# Redesigning a Minibinder Against a DUF3221 Domain-Containing Protein

The target is a bacterial DUF3221 domain-containing protein.

Target sequence: MKKFKLFVISALLLCSLSACKKQEDSTQAAEVFEAVVLEVSANSILVEPVTGSPELNSSDQFNIPGEDGMELYVGDKVEIEYNGEILETYPAQLGEVYKITLLE

Starting binder sequence: NHNRKKEYVSPKFRRRILETLKSILSMLIDYYRKQGEIESREDYEDFVEQFLDVARRVLKSQGFSDIFIDSLIREIREEFLNN

Modelled complex:
């Protein structure tokens, strides 16, 4: 395959993956924040954004849905990527969570 | 330290990525077939593998783990190269 084809395929894939983080109805960009796990349940975790996080302007506690396959414990630090939408219940919720990464 | 799973990608987001990659691959195969660049089964298989190599590099550049990438690549390879 020629270098030109590889560049075109790479560019196409990069653009398309960016589109996976944006629904047609949403005007918000993807956002990410760090948080500490406060509570672990079967289908979700409760987290508190770290000091300085803009998400603290909305709430000090967020309920994050997740799968059992990720073993998290109270006190773990996580990075949460989401669609930028915050639902202002208490605890607050996120519109769509894309990824959770264990930082410690 | 622990053998803990360090990354969770939501099933909805994973599915969106997977379907996007498959759609692009299908479109490119059709395009290059019409251009005469893919004529034999060997041409087809070579193109799929080259696409998957590029996809792996792009996904890695976007911060996805090797375990996540391997899972996606395996699924696409099985769908497109299994008969």
């Amino acid at each position: 395959m020629k270098k030109f084809k590889l560049f075109v395929i790479s560019a196409l894939l990069l653009c398309s993956l960016s589109a996976c983080k944006k629904q047609e109805d949403s005007t918000q960009a993807a956002e990410v924040f760090e948080a500490v796990v406060l509570e672990v349940s079967a289908n979700s975790i409760l987290v508190e954004p770290v000091t300085g996080s803009p998400e603290l302007n909305s709430s000090d506690q967020f309920n994050i849905p997740g799968e059992d396959g990720m073993e998290l414990y109270v006190g773990d630090k996580v990075e949460i990527e989401y669609n930028g939408e915050i639902l202002e219940t208490y605890p607050a919720q996120l519109g769509e969570v894309y990824k959770i990464t264990l930082l410690e | 330290n622990h053998n803990r799973k360090k990354e969770y990608v939501s099933p909805k987001f994973r599915r969106r990525i997977l379907e996007t990659l498959k759609s692009i691959l299908s479109m490119l195969i059709d395009y290059y077939r019409k251009q005469g660049e893919i004529e034999s089964r060997e041409d087809y298989e070579d193109f799929v593998e080259q696409f998957l190599d590029v996809a792996r590099r792009v996904l890695k550049s976007q911060g996805f783990s090797d375990i996540f990438i391997d899972s996606l690549i395996r699924e696409i390879r099985e769908e497109f190269l299994n008969n």

Every structure and every binding effect described here was computed, and none was measured.

1. The first round took the starting design as the reference and made the swap Phe13Asn in the binder's first helix. Phe13 had rested its aromatic ring against the target's Cys20, Lys21 and Tyr98. Following Phe13Asn, the target was predicted to be bound far worse than by the reference, which was kept. The model could no longer place the binder with confidence, so there were no new contacts to read. A likely reason is that asparagine, small and polar, could not replace the ring's nonpolar surface.

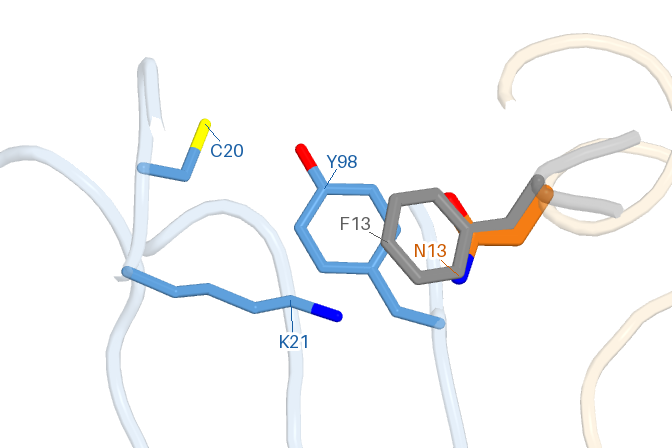
Close-up of Phe13Asn with the target's Cys20, Lys21 and Tyr98; the old side chain is gray, the new one orange and the target's residues blue. The close-ups each come from a single predicted structure, whose polar contacts are dashed; the description keeps to bonds found in a majority of the models.

2. The next swap, Leu21Tyr, lay further along the same helix. Leu21 had made only slight contact with the target's Leu13. With Leu21Tyr applied to the binder, predicted binding went up, and the variant became the new reference. Tyr21 lay against Leu13 and its side chain hydrogen-bonded to that residue's backbone. Elsewhere, the binder's Gln62 and Phe64 both gained contact with the target's Leu17. Tyrosine probably suited the site because it offers an aromatic surface and a polar hydroxyl together.

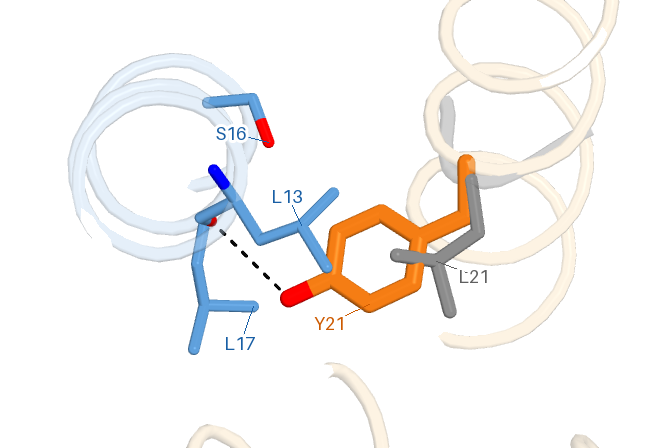
Close-up of Leu21Tyr with the target's Leu13, Ser16 and Leu17.

3. This round turned to the binder's first strand with Tyr8Val. Tyr8 had covered the target's Gly66, Glu67, Met70 and Ile100, and its backbone had hydrogen-bonded to the backbone of Ile100. Looking at Tyr8Val, the predicted binding verdict was unfavorable, and the reference stayed. Val8 kept the backbone bond but touched only Glu67 and Met70 with its side chain, while the binder's Lys5 lost its contact with Met70. The smaller side chain probably left too much of this surface uncovered.

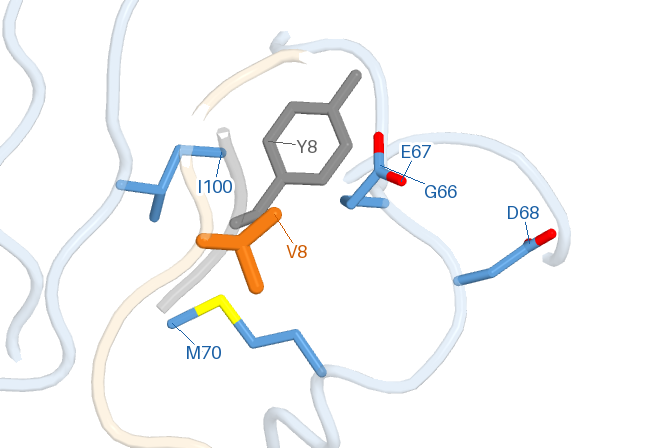
Close-up of Tyr8Val with the target's Gly66, Glu67, Asp68, Met70 and Ile100.

4. The same position was changed again, this time by Tyr8Trp, starting from the same tyrosine and the same contacts. The swap was flagged as probably tighter than the reference, on prediction alone, and it was carried forward. Trp8 kept every contact of Tyr8, including the backbone bond to Ile100, and added the target's Asp68. The larger aromatic surface is the likely reason.

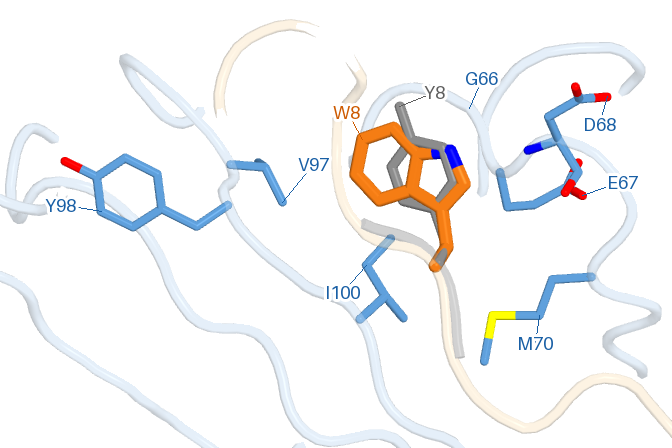
Close-up of Tyr8Trp with the target's Gly66, Glu67, Asp68, Met70, Val97, Tyr98 and Ile100.

5. Glu37Asp altered a loop residue of the binder that had formed a salt bridge with the target's Lys5. Following Glu37Asp, the target was predicted to be bound about as well as by the reference, which was left unchanged. Asp37 kept the negative charge, but its shorter side chain hardly reached Lys5. The salt bridge therefore seemed to contribute little to the prediction.

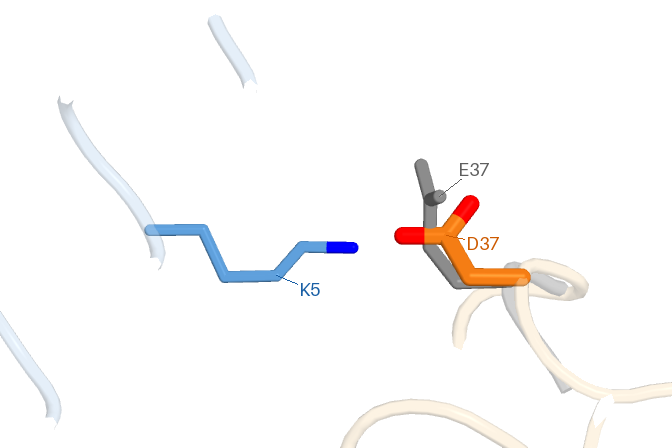
Close-up of Glu37Asp with the target's Lys5.

6. Glu7Lys reversed a charge on the binder's first strand. Glu7 had lain against the target's Lys99. With Glu7Lys applied, predicted binding went down sharply, and the swap was dropped. No reliable placement of the binder came out of the model, so the new contacts are unknown. The probable reason is charge: a lysine here would face another lysine, and like charges repel.

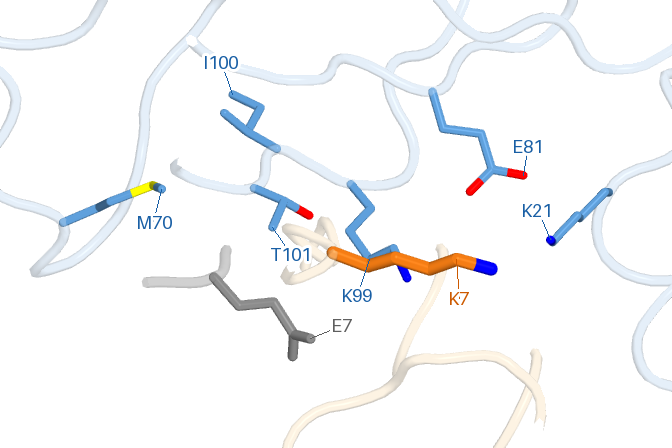
Close-up of Glu7Lys, with the variant laid onto the earlier design's pose, and the target's Lys21, Met70, Glu81, Lys99, Ile100 and Thr101.

7. Gln62Leu changed a residue in the binder's second helix that had touched the target's Leu14 and Leu17. Looking at Gln62Leu, the predicted binding verdict was unfavorable, and the reference stood. Leu62 touched the same two leucines, although the binder's Leu59 lost its contact with Leu17. A greasier side chain beside two leucines might have been expected to help, and the contacts do not fully explain why it did not.

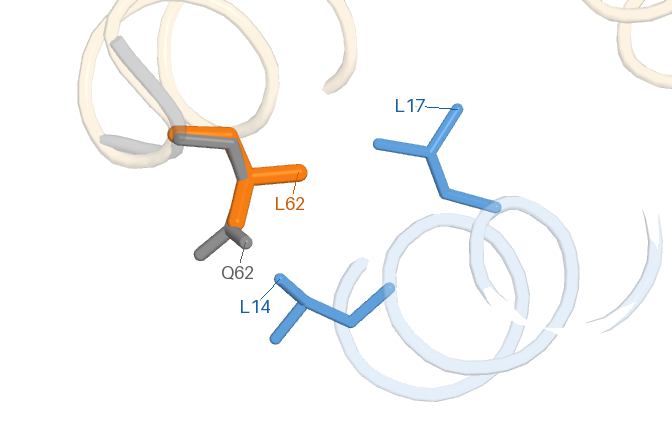
Close-up of Gln62Leu with the target's Leu14 and Leu17.

8. Lys12Arg exchanged one positive side chain for another in the binder's first helix, where Lys12 had lain against the target's Glu96. The swap was flagged as probably indistinguishable from the reference in predicted binding, and it was not adopted. Arg12 formed a salt bridge with Glu96. Because both residues carry a positive charge, either could plausibly serve beside this glutamate.

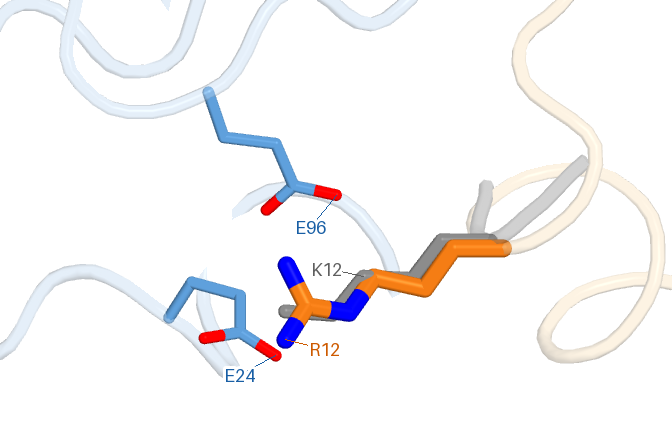
Close-up of Lys12Arg with the target's Glu24 and Glu96.

9. Two swaps were made together in the first helix, Tyr21Leu and Ile24Tyr. Tyr21 had touched the target's Leu13 and hydrogen-bonded to its backbone, and Ile24 had also rested on Leu13. Following Tyr21Leu and Ile24Tyr, the target was predicted to be bound worse than by the reference, which was retained. Leu21 made little contact with Leu13, while Tyr24 touched both Leu12 and Leu13. Around them, the binder's Ile17 lost Leu17, and Tyr32 and Glu37 lost Lys5, while Glu37, Ile38 and Asp46 gained contacts near the start of the target chain. The loss of the polar group at position 21 may have mattered, but the pair cannot be separated.

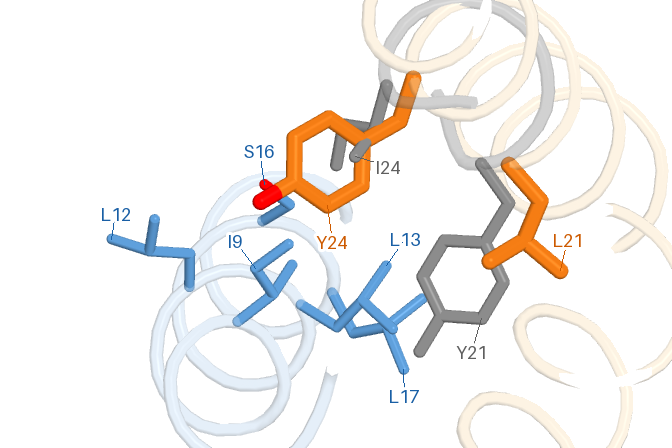
Close-up of Ile24Tyr and Tyr21Leu with the target's Ile9, Leu12, Leu13, Ser16 and Leu17.

10. Phe13Trp returned to the phenylalanine that lay against the target's Cys20, Lys21 and Tyr98, this time enlarging the ring. With Phe13Trp applied, predicted binding went down sharply, and the reference was unchanged. Trp13 touched Lys21, Tyr98 and Lys99 but lost Cys20, even as the binder's Tyr21 gained Leu17. The larger side chain probably fitted this site poorly.

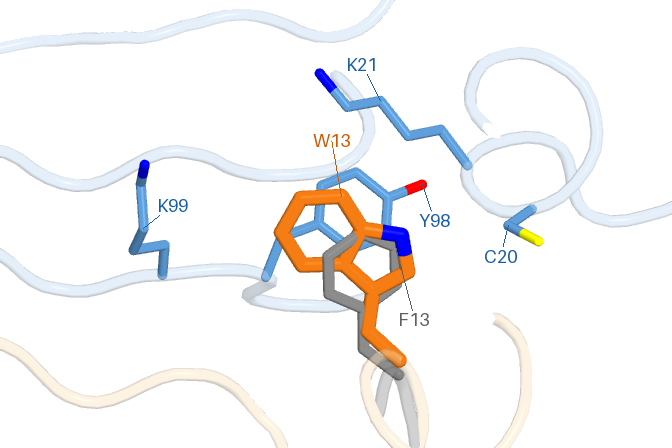
Close-up of Phe13Trp with the target's Cys20, Lys21, Tyr98 and Lys99.

11. Arg16Asn also fell in the first helix. Arg16 had touched the target's Cys20, hydrogen-bonded to its backbone and formed a salt bridge with Glu96. Looking at Arg16Asn, the predicted binding verdict was unfavorable, and the swap was set aside. Asn16 still touched Cys20 but lost both polar interactions. The binder's Lys12 took up a salt bridge with Glu96, which evidently did not make up the difference. Asparagine is shorter and uncharged, so it could not replace the arginine's charge.

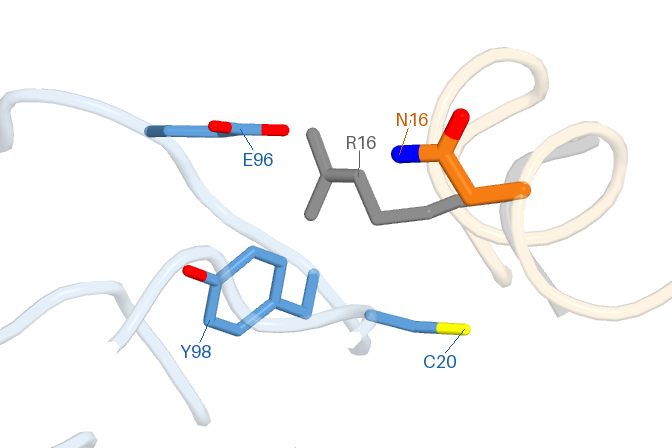
Close-up of Arg16Asn with the target's Cys20, Glu96 and Tyr98.

12. Lys12Ala and Leu28Glu were made together. Lys12 had lain against the target's Glu96, and Leu28 against Ile9 and Leu12. The pair was flagged as probably looser than the reference, again as a prediction, and was not kept. Ala12 hardly met Glu96, and Glu28 kept Ile9 but lost Leu12. Nearby, Tyr32 and Glu37 lost Lys5, although Lys6, Tyr21 and Tyr32 each gained a contact elsewhere on the target. A charged side chain probably suits a greasy patch badly, but the round does not show which swap did the harm.

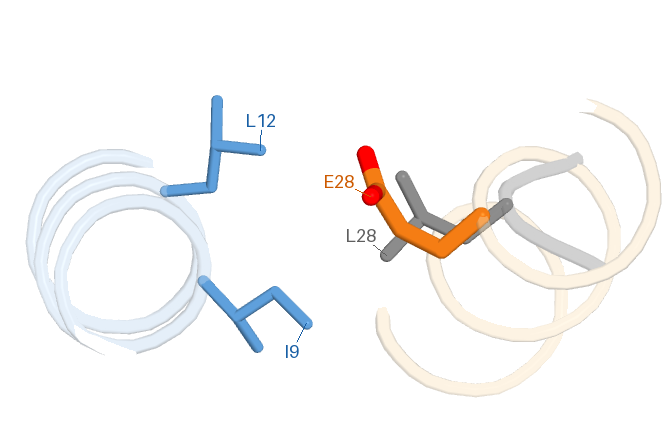
Close-up of Leu28Glu with the target's Ile9 and Leu12.

13. Arg4Lys and Trp8Tyr were also paired. Arg4, in a loop, had touched the target's Tyr73, hydrogen-bonded to the backbone of Glu71 and formed a salt bridge with Asp76. Trp8 had covered Gly66, Glu67, Asp68, Met70 and Ile100. Following Arg4Lys and Trp8Tyr, the target was predicted to be bound worse than by the reference, which stayed in place. Lys4 made only slight contact with Glu71, and Tyr8 lost Met70 while keeping its other contacts. The smaller aromatic surface may have contributed, but this round alone cannot divide the blame.

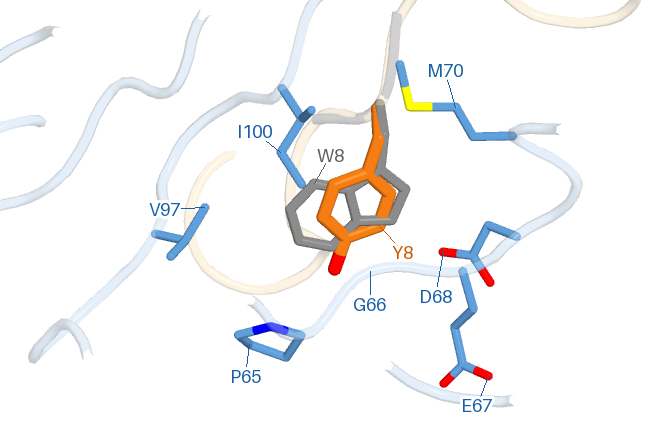
Close-up of Trp8Tyr with the target's Pro65, Gly66, Glu67, Asp68, Met70, Val97 and Ile100.

14. Tyr21Ile tested position 21 by itself. Tyr21 had touched the target's Leu13 and hydrogen-bonded to its backbone. With Tyr21Ile applied, predicted binding went down, and the tyrosine was kept. Ile21 touched both Leu13 and Leu17 but had no polar group with which to replace the hydrogen bond, which is the likely reason. There were also shifts elsewhere, including the loss of contacts with Lys5 by the binder's Tyr32 and Glu37.

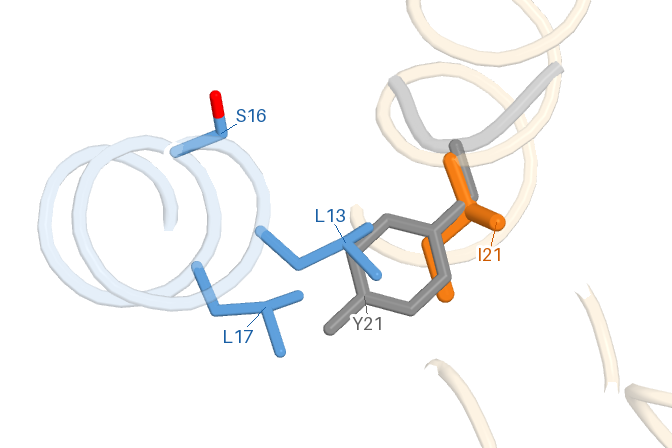
Close-up of Tyr21Ile with the target's Leu13, Ser16 and Leu17.

15. Lys5Glu reversed the charge of a loop residue in the binder. Lys5 had hydrogen-bonded to the backbone of the target's Asp68 and touched Gly69 and Met70. Looking at Lys5Glu, the predicted binding verdict was neutral, and the reference did not change. Glu5 lost the hydrogen bond and made only slight contact with Gly69 and Met70. The original contacts therefore seemed to add little.

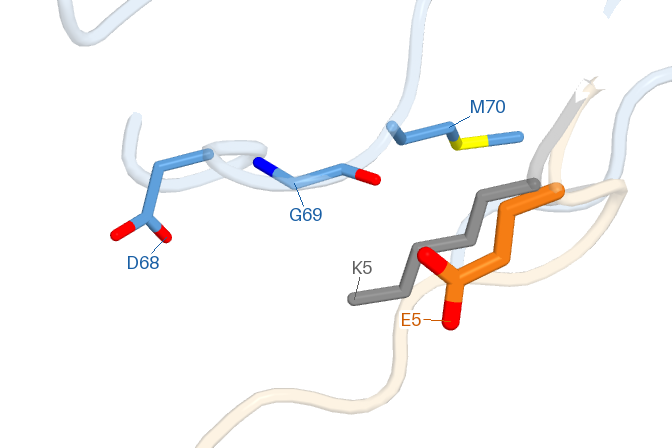
Close-up of Lys5Glu with the target's Asp68, Gly69 and Met70.

16. Arg4Lys was now tried alone, against the same contacts with Glu71, Tyr73 and Asp76. It was flagged as probably indistinguishable from the reference in predicted binding, and the arginine remained. Lys4 kept the salt bridge with Asp76 and touched Leu102, while the binder's Arg16 gained contact with Gln23. The retained positive charge probably explains the tolerance. Set beside round 13, this result points to Trp8Tyr, or to the combination, as the source of that predicted loss.

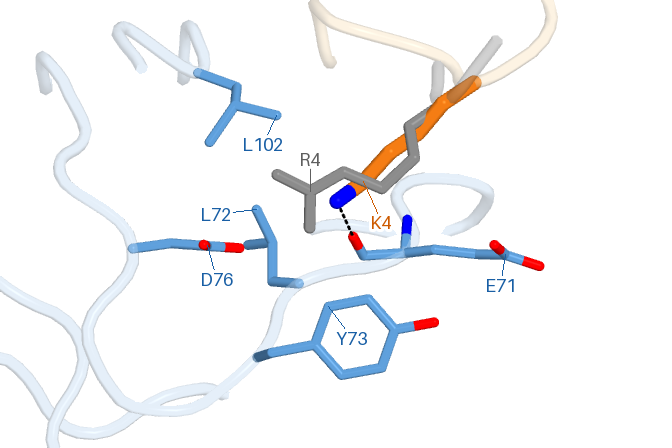
Close-up of Arg4Lys with the target's Glu71, Leu72, Tyr73, Asp76 and Leu102.

17. Val54Phe enlarged a side chain in the binder's second helix that had touched the target's Ile9 and Ser10. Following Val54Phe, the target was predicted to be bound worse than by the reference, which was retained. Phe54 touched Leu6 and Ile9 but lost Ser10, and the binder's Glu37 lost its salt bridge with Lys5. The ring may have been too bulky for the space, though the contacts do not settle the matter.

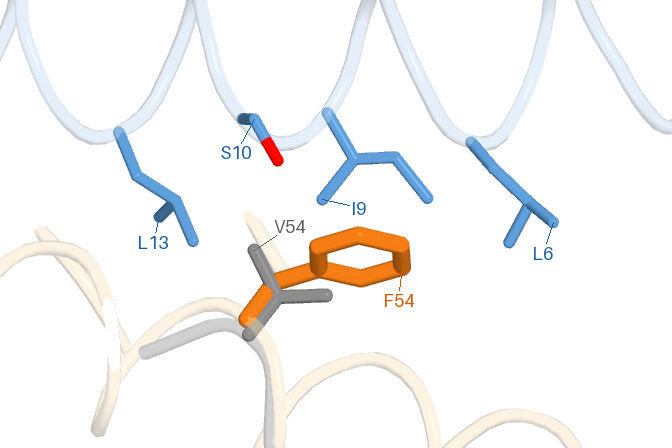
Close-up of Val54Phe with the target's Leu6, Ile9, Ser10 and Leu13.

18. Ser10Met and Tyr21Trp were made together. Ser10, in a loop, had hydrogen-bonded through its side chain to the backbone of the target's Val97, and backbone to backbone with Tyr98. Tyr21 had its contact and hydrogen bond at Leu13. With both swaps applied, predicted binding went up, and the variant became the reference. Met10 kept the backbone bond and touched Val97, Tyr98 and Ile100. Trp21 touched Leu13 and Leu17 and hydrogen-bonded to Ser16. Trp8 also gained Leu72 and Leu102, while Lys5 and Phe64 lost contacts. Added nonpolar surface is a plausible reason, but the two swaps were not separated.

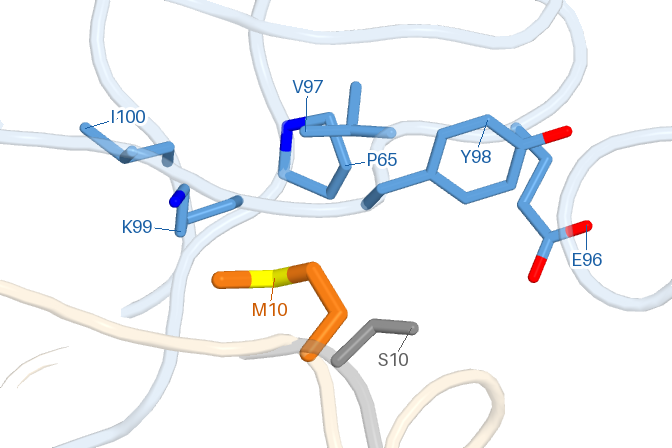
Close-up of Ser10Met with the target's Pro65, Glu96, Val97, Tyr98, Lys99 and Ile100.

The last reference was the best design overall. It carried Tyr8Trp, Ser10Met and Leu21Trp relative to the start, and its predicted binding was far better.

Final binder sequence: NHNRKKEWVMPKFRRRILETWKSILSMLIDYYRKQGEIESREDYEDFVEQFLDVARRVLKSQGFSDIFIDSLIREIREEFLNN

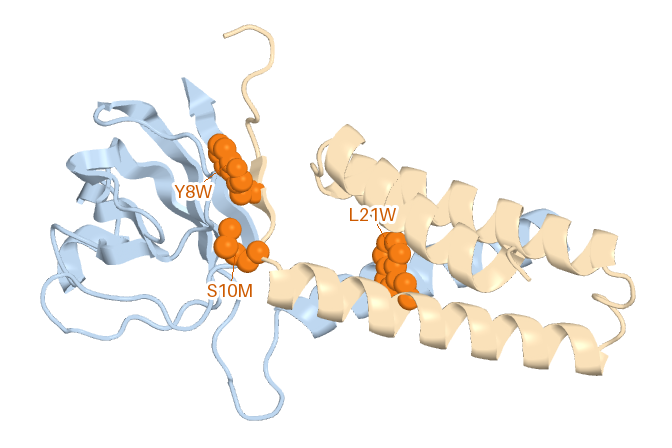
The whole final complex, with the target pale blue, the binder pale orange and the side chains that differ from the start shown as orange spheres.

**What this target wants from a binder**

The predictions favor a broad aromatic side chain at binder position 8, over the target's loop at Glu67 to Leu72 and the neighboring Ile100. Tryptophan ranked above tyrosine, and tyrosine above valine. Position 13 was far stricter: phenylalanine was favored beside Cys20, Lys21 and Tyr98, and both a small polar residue and a larger ring were predicted to cost a great deal.

At position 21, beside Leu13 and Leu17, the predictions favor an aromatic residue that can also hydrogen-bond. Tyrosine ranked above leucine and isoleucine. Tryptophan did well only alongside Ser10Met, so neither swap can claim that gain.

Charge should match its surroundings. Glutamate suited position 7 near Lys99, where lysine was strongly disfavored. Arginine was favored over asparagine at position 16, near Cys20 and Glu96. Either lysine or arginine served at positions 4 and 12, and the swaps tried at positions 5 and 37 made little predicted difference.

Along the target's greasy helix, more bulk or more grease was not automatically better: valine was favored over phenylalanine at position 54, and glutamine over leucine at position 62. A charge at position 28 is best avoided, though that advice is tentative, because it was tested only together with Lys12Ala.